NusG binder notebook: substitutions in a 72-residue minibinder

The target was the bacterial transcription termination/antitermination protein NusG, possibly a single domain of it.
Target sequence: MTDKLWYVIHTYAGQEDKVKTNLLQRIEKMKMDNYIYDIIIPKKKVTEYKNKKKKEVEKRIYPGYVMVEMILSDDSWFVVRNTPGVTGFIGLGNKPTPLSDKEVQNIFEQIGHGTKQKKIDFELNVGQKAKITDGPFEDFVGTISDINTEKQVVKVKLKIFGRETLVELDFSQVEEA
Starting binder sequence: NLFRFLSRPMIRAIIAARLARRAKRRALRDGNKDFSLEKWGNLGEEEGFRYYERFLSKEEVQRYRDLYDRYQ

Computed backbone of the complex, before any changes:
């Protein structure tokens, strides 16, 4: 519980900006600067035409959702959860589940926040067994079905409750089984 | 609901994977060497949820089952 990770909170529809403002004020008042680090409302720039003019506008990718970078503790949880407009953390039951590094990167790429990724040499091939080393499927072993070197992603087939499930993973999230 | 941008089969797979990993951690904590991830993947839903009850309480497994069933 000492790692700085990204979490998702749900808000009342349309109150994302108010929640961000309120949470920033509460962080300062309650001295949570060492626990709650960043608050992001997922938006991306889209081009619109109005009156024959090209305009860039920001559009929310996930309405009602706000990303929070934080170290989860009883105190930091309480501060965030009791911020006006917050309905709860996203997770299993009442326990917040952090976003994986890949989920965070994917969201930031959609909002144009990402930087150039390091290229990773990938030495596995289609048909080989791969062990998943990160994410919700960590420790599972499956079969590589597709490799996209340009995006540095690999698709792995897993058996879950007797059914094949195709999981897309980063090169960094798999290793030779 | 954050899961709305994932397919329903993927959401169910994530819930199932979380349950399996929780059972694995509990088995390791308790020194119970009977747990097997390989067996997990080969069992159907009913057999799988019953299997996890050997390592977790029925209440814990039921909470995962309830969440899993919401995405049928």
């Amino acid at each position: 519980m000492t790692d700085k990770l990204w979490y998702v909170i749900h808000t009342y529809a349309g109150q994302e900006d108010k929640v961000k403002t309120n949470l920033l004020q509460r962080i300062e008042k309650m001295k949570m600067d060492n626990y709650i680090y960043d608050i992001i409302i997922p938006k991306k720039k889209v081009t619109e035409y109005k009156n024959k003019k090209k305009k860039e506008v920001e559009k929310r990718i996930y309405p009602g959702y706000v990303m929070v970078e934080m170290i989860l503790s009883d105190d930091s949880w309480f501060v965030v959860r009791n911020t006006p407009g917050v309905t709860g953390f996203i997770g299993l039951g009442n326990k917040p589940t952090p976003l994986s590094d890949k989920e965070v990167q994917n969201i930031f790429e959609q909002i144009g926040h990402g930087t150039k990724q390091k290229k990773i040499d990938f030495e596995l091939n289609v048909g080989q067994k791969a062990k998943i080393t990160d994410g919700p499927f960590e420790d599972f072993v499956g079969t590589i079905s597709d490799i996209n070197t340009e995006k540095q992603v690999v698709k792995v087939k897993l058996k879950i409750f007797g059914r094949e499930t195709l999981v897309e993973l980063d090169f960094s999230q798999v290793e030779e089984a | 609901n954050l899961f709305r941008f994932l397919s329903r089969p993927m959401i169910r797979a994530i819930i199932a994977a979380r349950l399996a990993r929780r059972a694995k951690r509990r088995a390791l904590r308790d020194g119970n060497k009977d747990f097997s991830l390989e067996k997990w993947g080969n069992l159907g839903e009913e057999e799988g949820f019953r299997y996890y009850e050997r390592f977790l309480s029925k209440e814990e497994v039921q909470r995962y089952r309830d969440l899993y069933d919401r995405y049928q």
Every structure and every verdict on binding below was computed, and none was measured.

Round 1 tested A13S and I14F on the starting design, the first running best. In the A13S, I14F variant, predicted recognition of the target was poorer, so the starting design stayed. Both positions are on the binder's helix 1. Ala13 had packed on target Phe137, and Ile14 on target Pro136 and Phe137. The variant gave no pose firm enough to read new contacts from. Serine puts a polar hydroxyl where a small nonpolar side chain had met Phe137, which may have hurt, but the two substitutions could not be separated.

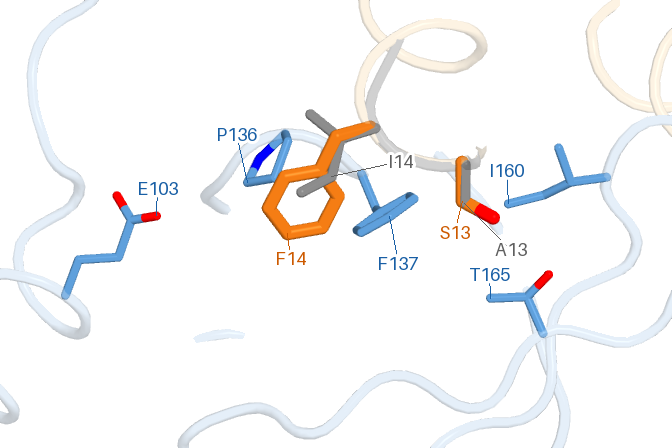
Close-up of A13S and I14F, with the old side chains gray, the new ones orange and target residues Glu103, Pro136, Phe137, Ile160 and Thr165 blue. The close-ups each come from a single predicted structure, whose polar contacts are dashed; a bond that most other predictions lack is treated as absent in the text.

Round 2 combined L2R, M10H and R21K. Predicted outcome of L2R, M10H, R21K: the complex with the target was left about as stable as before, and the running best was kept. Binder residue 2, in the leading loop, had no steady target contact before or after. On helix 1, Met10 had packed on target Phe137 and Val167; His10 kept only Phe137. Arg21 had formed a salt bridge with target Glu138 and packed on Phe140. Lys21 still packed on Phe140, but its side chain now hydrogen-bonded to the backbone of Pro136. The retained positive charge may be why the swap was tolerated. The pose also shifted.

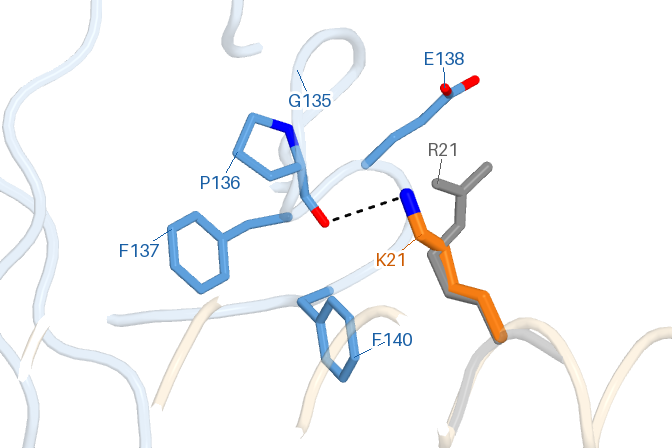
Close-up of R21K, with target residues Gly135, Pro136, Phe137, Glu138 and Phe140.

Round 3 brought in L2Y, E45S and Y68F. Computed L2Y, E45S, Y68F vs. the running best: strongly negative for binding, and not carried forward. Glu45, on helix 3, had packed on target Phe161 and paired its negative charge with Arg163. Tyr68, on helix 4, had also packed on Phe161, while Leu2 had no steady contact. The new contacts could not be read with confidence. Serine cannot supply the charge that had paired with Arg163, a likely cost, though the other two substitutions may have contributed.

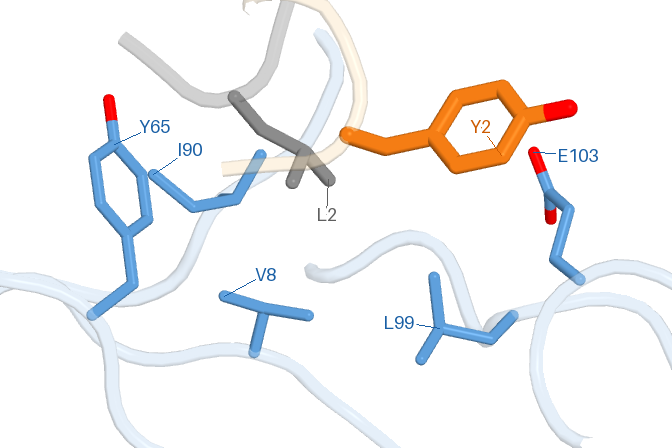
Close-up of L2Y, with target residues Val8, Tyr65, Ile90, Leu99 and Glu103.

Round 4 paired A20Q with L43E. The A20Q, L43E variant of the binder was predicted to lose affinity, and the running best stood. Ala20, on helix 1, had only grazed target Phe140; Gln20 packed on it. Residue 43, in the loop before helix 3, kept its backbone-to-backbone hydrogen bond with target Gly162. Elsewhere, binder Arg21 and Leu37 stopped packing on Phe140, and Asn42 lost its hydrogen bond to Lys159. Glutamine's polar end is a poor match for an aromatic ring, which may be part of the answer, but L43E was not tested separately.

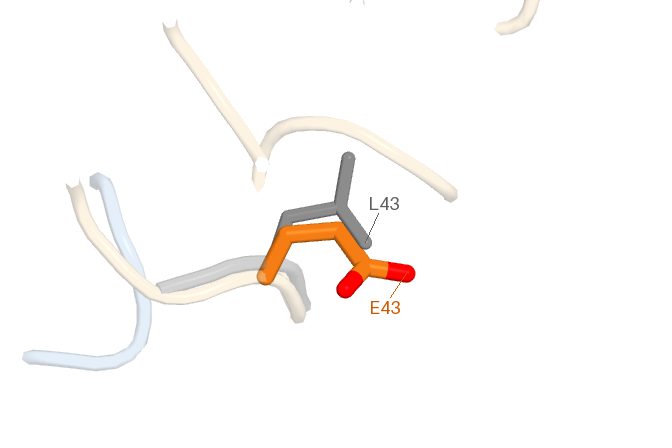
Close-up of L43E, with no target residue close enough to be drawn.

Round 5 tried I14M with L43K. In the I14M, L43K variant, recognition of the target was predicted to be essentially intact, and the running best did not change. Met14 packed on target Pro136 and Phe137 just as Ile14 had, plausibly because both side chains are nonpolar and similar in bulk. Lys43 kept the hydrogen bond to Gly162, which runs through the binder's backbone and not its side chain. Arg21's packing on Phe140 and Asn42's hydrogen bond to Lys159 were lost without a clear predicted penalty.

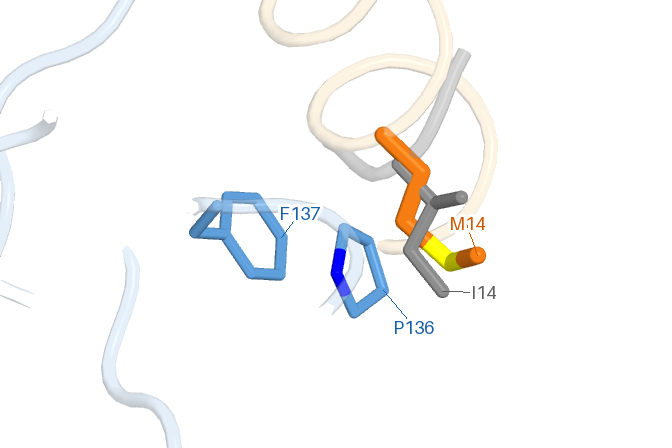
Close-up of I14M, with target residues Pro136 and Phe137.

Round 6 joined A20V, E45M and F49S. Predicted outcome of A20V, E45M, F49S: the complex with the target was destabilized, and the substitutions were dropped. Before the change, Ala20 just reached target Phe140, Glu45 packed on Phe161 and paired with Arg163, and Phe49, on helix 3, packed on Phe161. No reliable pose came back to show what replaced these contacts. Methionine removed a charge and serine removed an aromatic ring from the same patch, so a weaker hold there is a reasonable inference. The share owed to each substitution is unknown.

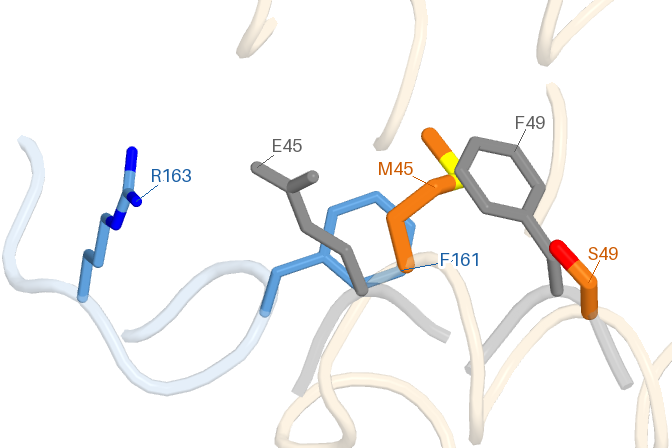
Close-up of E45M and F49S, with target residues Phe161 and Arg163.

Round 7 put A16M, R21I and L37Y together. Computed A16M, R21I, L37Y vs. the running best: strongly negative for binding, so nothing was carried forward. Ala16 had packed on target Phe161. Arg21 had paired with Glu138 and packed on Phe140. Leu37, on helix 2, had packed on Asp139 and Phe140. The variant's own contacts were too uncertain to use. Isoleucine cannot form a salt bridge with Glu138, whereas the lysine of round 2 had at least kept the positive charge; that may account for part of the loss.

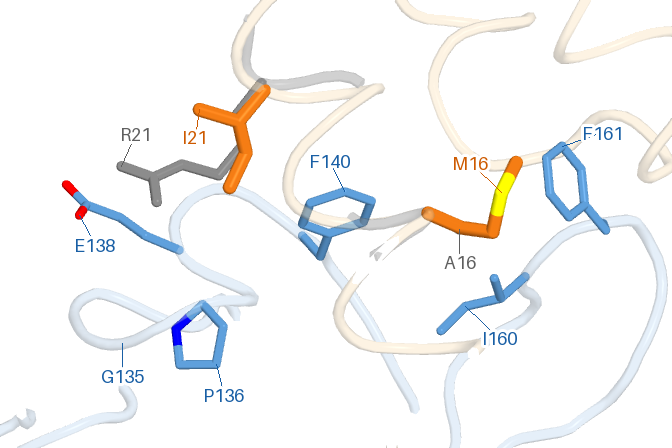
Close-up of R21I and A16M, with target residues Gly135, Pro136, Glu138, Phe140, Ile160 and Phe161.

Round 8 introduced I11R and A20I. The I11R, A20I variant of the binder was predicted to gain affinity, and it became the new running best. Residue 11 on helix 1 had no steady target contact as either isoleucine or arginine. Ile20 packed on target Phe140, which Ala20 had only grazed. The pose shifted, bringing Met10 and Ala13 against Thr165, while Leu37's packing on Phe140 and Asn42's hydrogen bond to Lys159 disappeared. A larger nonpolar side chain on Phe140 may have helped, but this round did not isolate it.

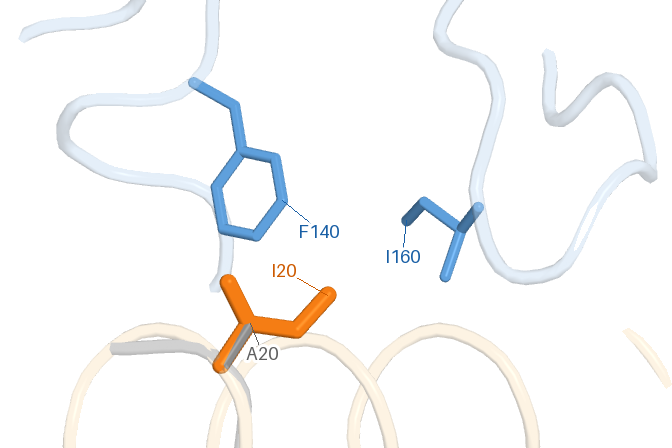
Close-up of A20I, with target residues Phe140 and Ile160.

Round 9 added F3I, A17V and E45L to that design. In the F3I, A17V, E45L variant, predicted recognition of the target was far poorer, and the round 8 design stayed. Phe3 had made only slight contact with target Tyr62, and Ile3 made none that held. Val17 kept Ala17's packing on Phe137 and Phe140, and Leu45 still packed on Phe161. Arg21, however, exchanged its salt bridge with Glu138 for a side-chain hydrogen bond to the backbone of Pro136, and Tyr68 left Phe161. Leucine also removed the negative charge that had faced Arg163 in the starting design, a possible cost.

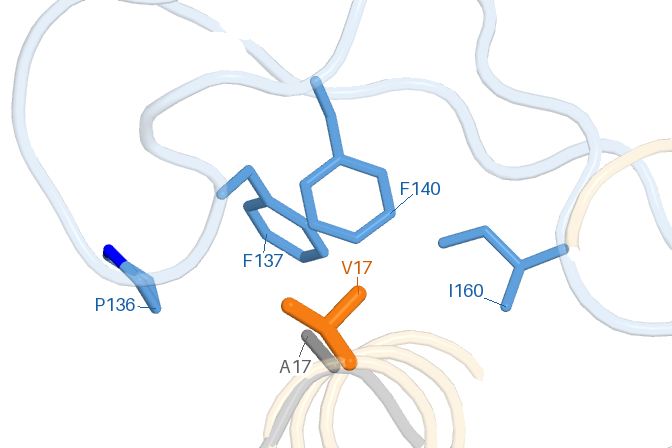
Close-up of A17V, with target residues Pro136, Phe137, Phe140 and Ile160.

Round 10 tested R4P and R18E. Predicted outcome of R4P, R18E: the complex with the target was destabilized, and the running best was retained. Arg4, in the leading loop, had formed a salt bridge with target Glu103 and a side-chain hydrogen bond to the backbone of Pro98. Pro4 had no steady contact. Residue 18 touched nothing steadily in either form. Arg21's hydrogen bond moved from the backbone of Glu138 to that of Pro136 as the pose shifted. Losing the charge pair with Glu103 is the likeliest explanation, though R18E also reversed a charge.

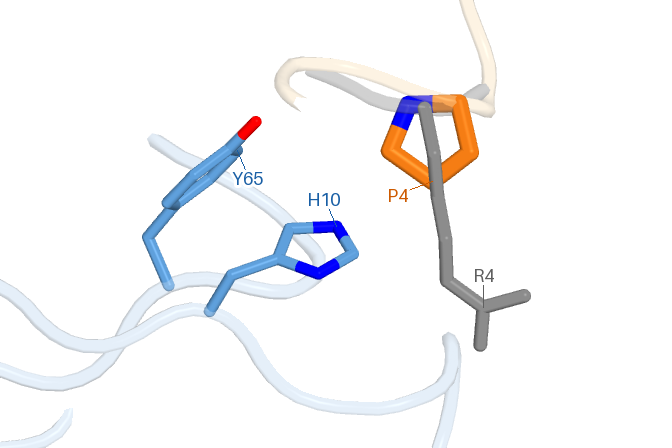
Close-up of R4P, with target residues His10 and Tyr65.

Round 11 swapped in I14L and F49L. Computed I14L, F49L vs. the running best: strongly negative for binding, and neither was kept. The contacts barely hinted at this. Leu14 still packed on target Pro136 and Phe137, Leu49 still packed on Phe161, and Ile20 even gained Phe161. Arg21 lost its hydrogen bond to the backbone of Glu138. Leucine at 49 is nonpolar but has no aromatic ring to set against Phe161, which may matter.

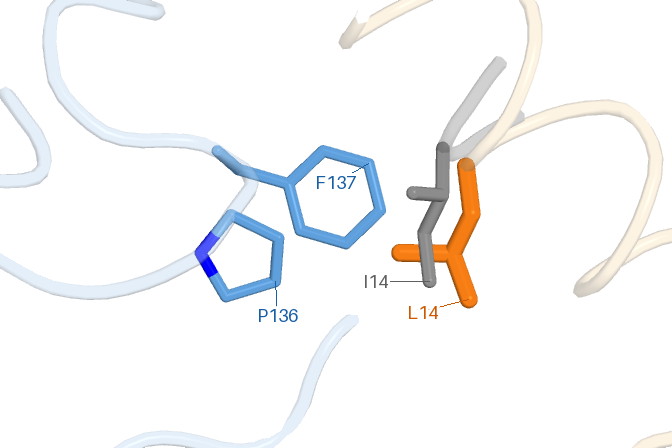
Close-up of I14L, with target residues Pro136 and Phe137.

Round 12 made I14R, L43A and E45D. The I14R, L43A, E45D variant of the binder was predicted to lose much of its affinity, and the running best held. Arg14 still packed on target Pro136 and Phe137. Leu43 had lightly touched Phe161 and Gly162; Ala43 reached only Phe161. Asp45 lost the packing on Phe161 that Glu45 had made. Aspartate keeps the charge but is shorter, which may explain the lost contact. The pose shifted too, so the blame remained shared.

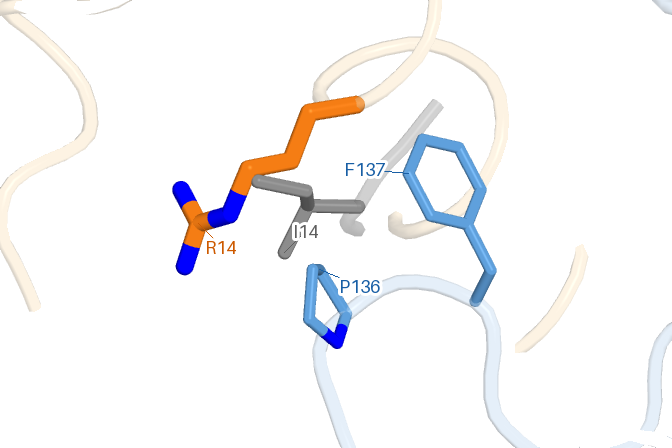
Close-up of I14R, with target residues Pro136 and Phe137.

Round 13 combined L2R, L37F and Y68E. In the L2R, L37F, Y68E variant, predicted recognition of the target was far poorer, and the running best was unchanged. In this running best Leu2 packed on target Val8, Tyr62, Tyr65, Leu99 and Ile107; Arg2 held none of them. Phe37 gained packing on Asp139, and Glu68 exchanged Tyr68's contact with Phe161 for a salt bridge with Arg163. A charged side chain is a poor substitute in Leu2's nonpolar surroundings, a plausible cost that would not have arisen in round 2, when Leu2 had no steady contact.

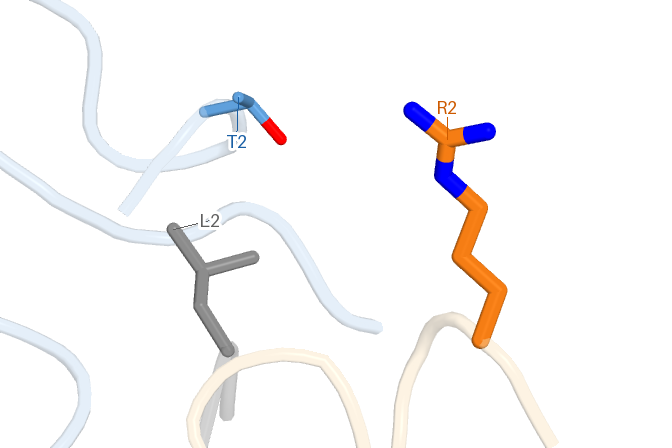
Close-up of L2R, with target residue Thr2.

Round 14 tried R18I, I20A and D66E. Predicted outcome of R18I, I20A, D66E: the complex with the target was left about as stable as before, with no change to the running best. Ile18 lightly touched target Pro136, and residue 66 on helix 4 stayed out of contact. Ala20 fell back to grazing Phe140. Met10 and Ala13 lost Thr165, and Ala13 also lost Phe137, but Leu37 now packed on Asp139 and Phe140, which may have compensated.

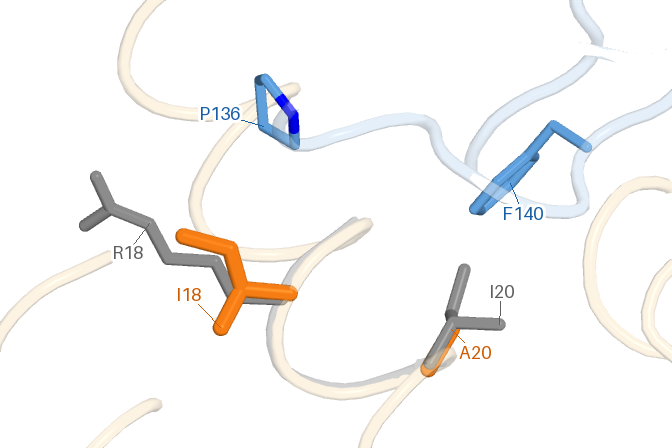
Close-up of I20A and R18I, with target residues Pro136 and Phe140.

Round 15 paired L6G with Y52L. Computed L6G, Y52L vs. the running best: roughly flat for binding, and not adopted. Leu6, in the leading loop, had lightly touched target Tyr65, and Gly6 had no steady contact. On helix 3, Tyr52 had no steady contact in this running best, while Leu52 just reached Phe161. Such small changes at the interface fit a flat result, although the pose did shift.

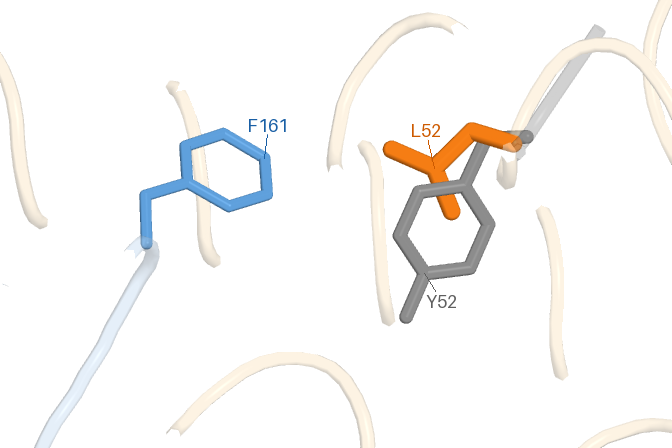
Close-up of Y52L, with target residue Phe161.

Round 16 brought together F5P, W40V and Y52L. The F5P, W40V, Y52L variant of the binder was predicted to gain affinity, and it became the running best. Phe5 had packed on target Ile90, Thr97 and Leu99, and Pro5 gave that up. On helix 2, Trp40 had only brushed Phe161 and Gly162, whereas Val40 packed on Phe161. Leu52 packed there as well, and Leu37 regained Phe140. More nonpolar contact around Phe161 is the probable benefit. Y52L had been flat beside L6G, so it may not be enough by itself.

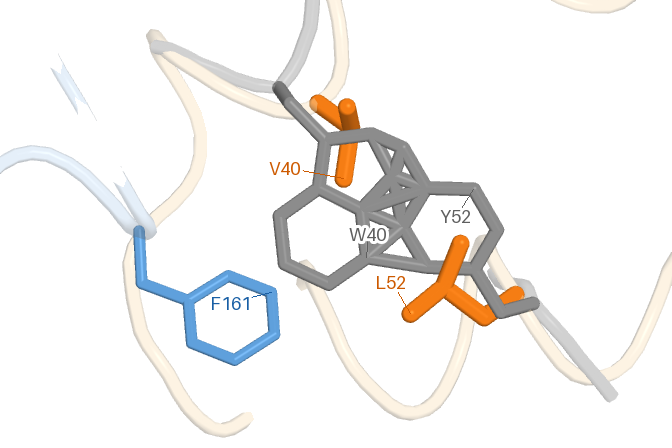
Close-up of W40V and Y52L, with target residue Phe161.

Round 17 tested N1Q, F3P and I20A on that design. In the N1Q, F3P, I20A variant, recognition of the target was predicted to be about intact, so the round 16 design remained. Residues 1 and 3 had no steady contact before or after. Ala20 again only grazed target Phe140, and Val40 gained a backbone-to-backbone hydrogen bond with Phe161. As in round 14, trimming Ile20 brought no clear predicted loss, which weakens the case that A20I drove the gain in round 8.

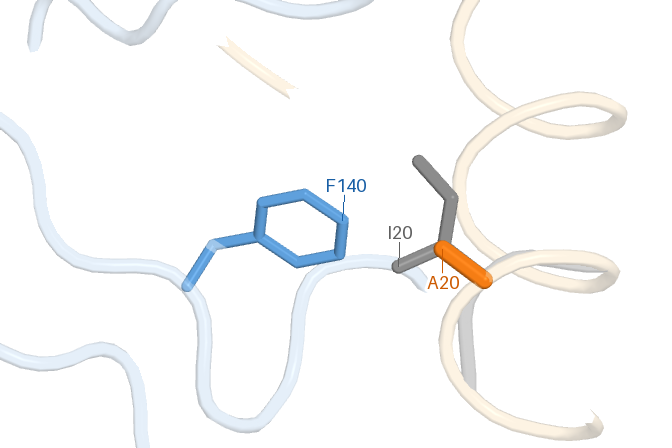
Close-up of I20A, with target residue Phe140.

The best design overall was therefore that of round 16, carrying I11R and A20I from round 8 with F5P, W40V and Y52L. It was predicted to bind far better than the start, with a confident modelled interface.
Final binder sequence: NLFRPLSRPMRRAIIAARLIRRAKRRALRDGNKDFSLEKVGNLGEEEGFRYLERFLSKEEVQRYRDLYDRYQ

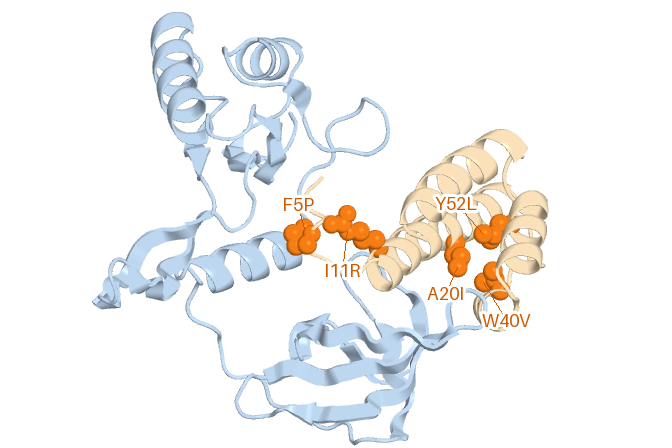
The whole final complex, with the target pale blue, the binder pale orange and the side chains that differ from the start shown as orange spheres.

Taken together, the predictions favor a binder that covers the target's Pro136, Phe137, Phe140 and Phe161 with nonpolar side chains and meets the charges beside them. On helix 1, position 14 favors a nonpolar side chain: methionine was tolerated, while phenylalanine, leucine and arginine all appeared in poorer variants, always with company. Ala13, Ala16 and Ala17 are best left small, since each larger or more polar replacement came in a losing combination. Position 20 can be isoleucine or alanine, with no clear difference when reversed.

Position 21 favors a positive charge near Glu138, as arginine or lysine. Glu45 deserves the most caution: serine, methionine, leucine and aspartate all came with losses, which suggests that both its charge and its length matter beside Phe161 and Arg163. Phe49 and Tyr68 are best kept as aromatic residues against Phe161, although Y68F also sat in a losing set. Leu37 is best kept too, as both aromatic replacements came in strongly losing sets. Valine at 40 and leucine at 52 suit Phe161 in the best design, but their separate shares are unknown. At position 43 the hydrogen bond to Gly162 comes from the backbone, so the side chain seems freer, with lysine tolerated.

In the leading loop, Arg4 is worth keeping for Glu103. The things to avoid are removing charges that pair with Glu138, Arg163 or Glu103, and putting polar groups against the phenylalanines.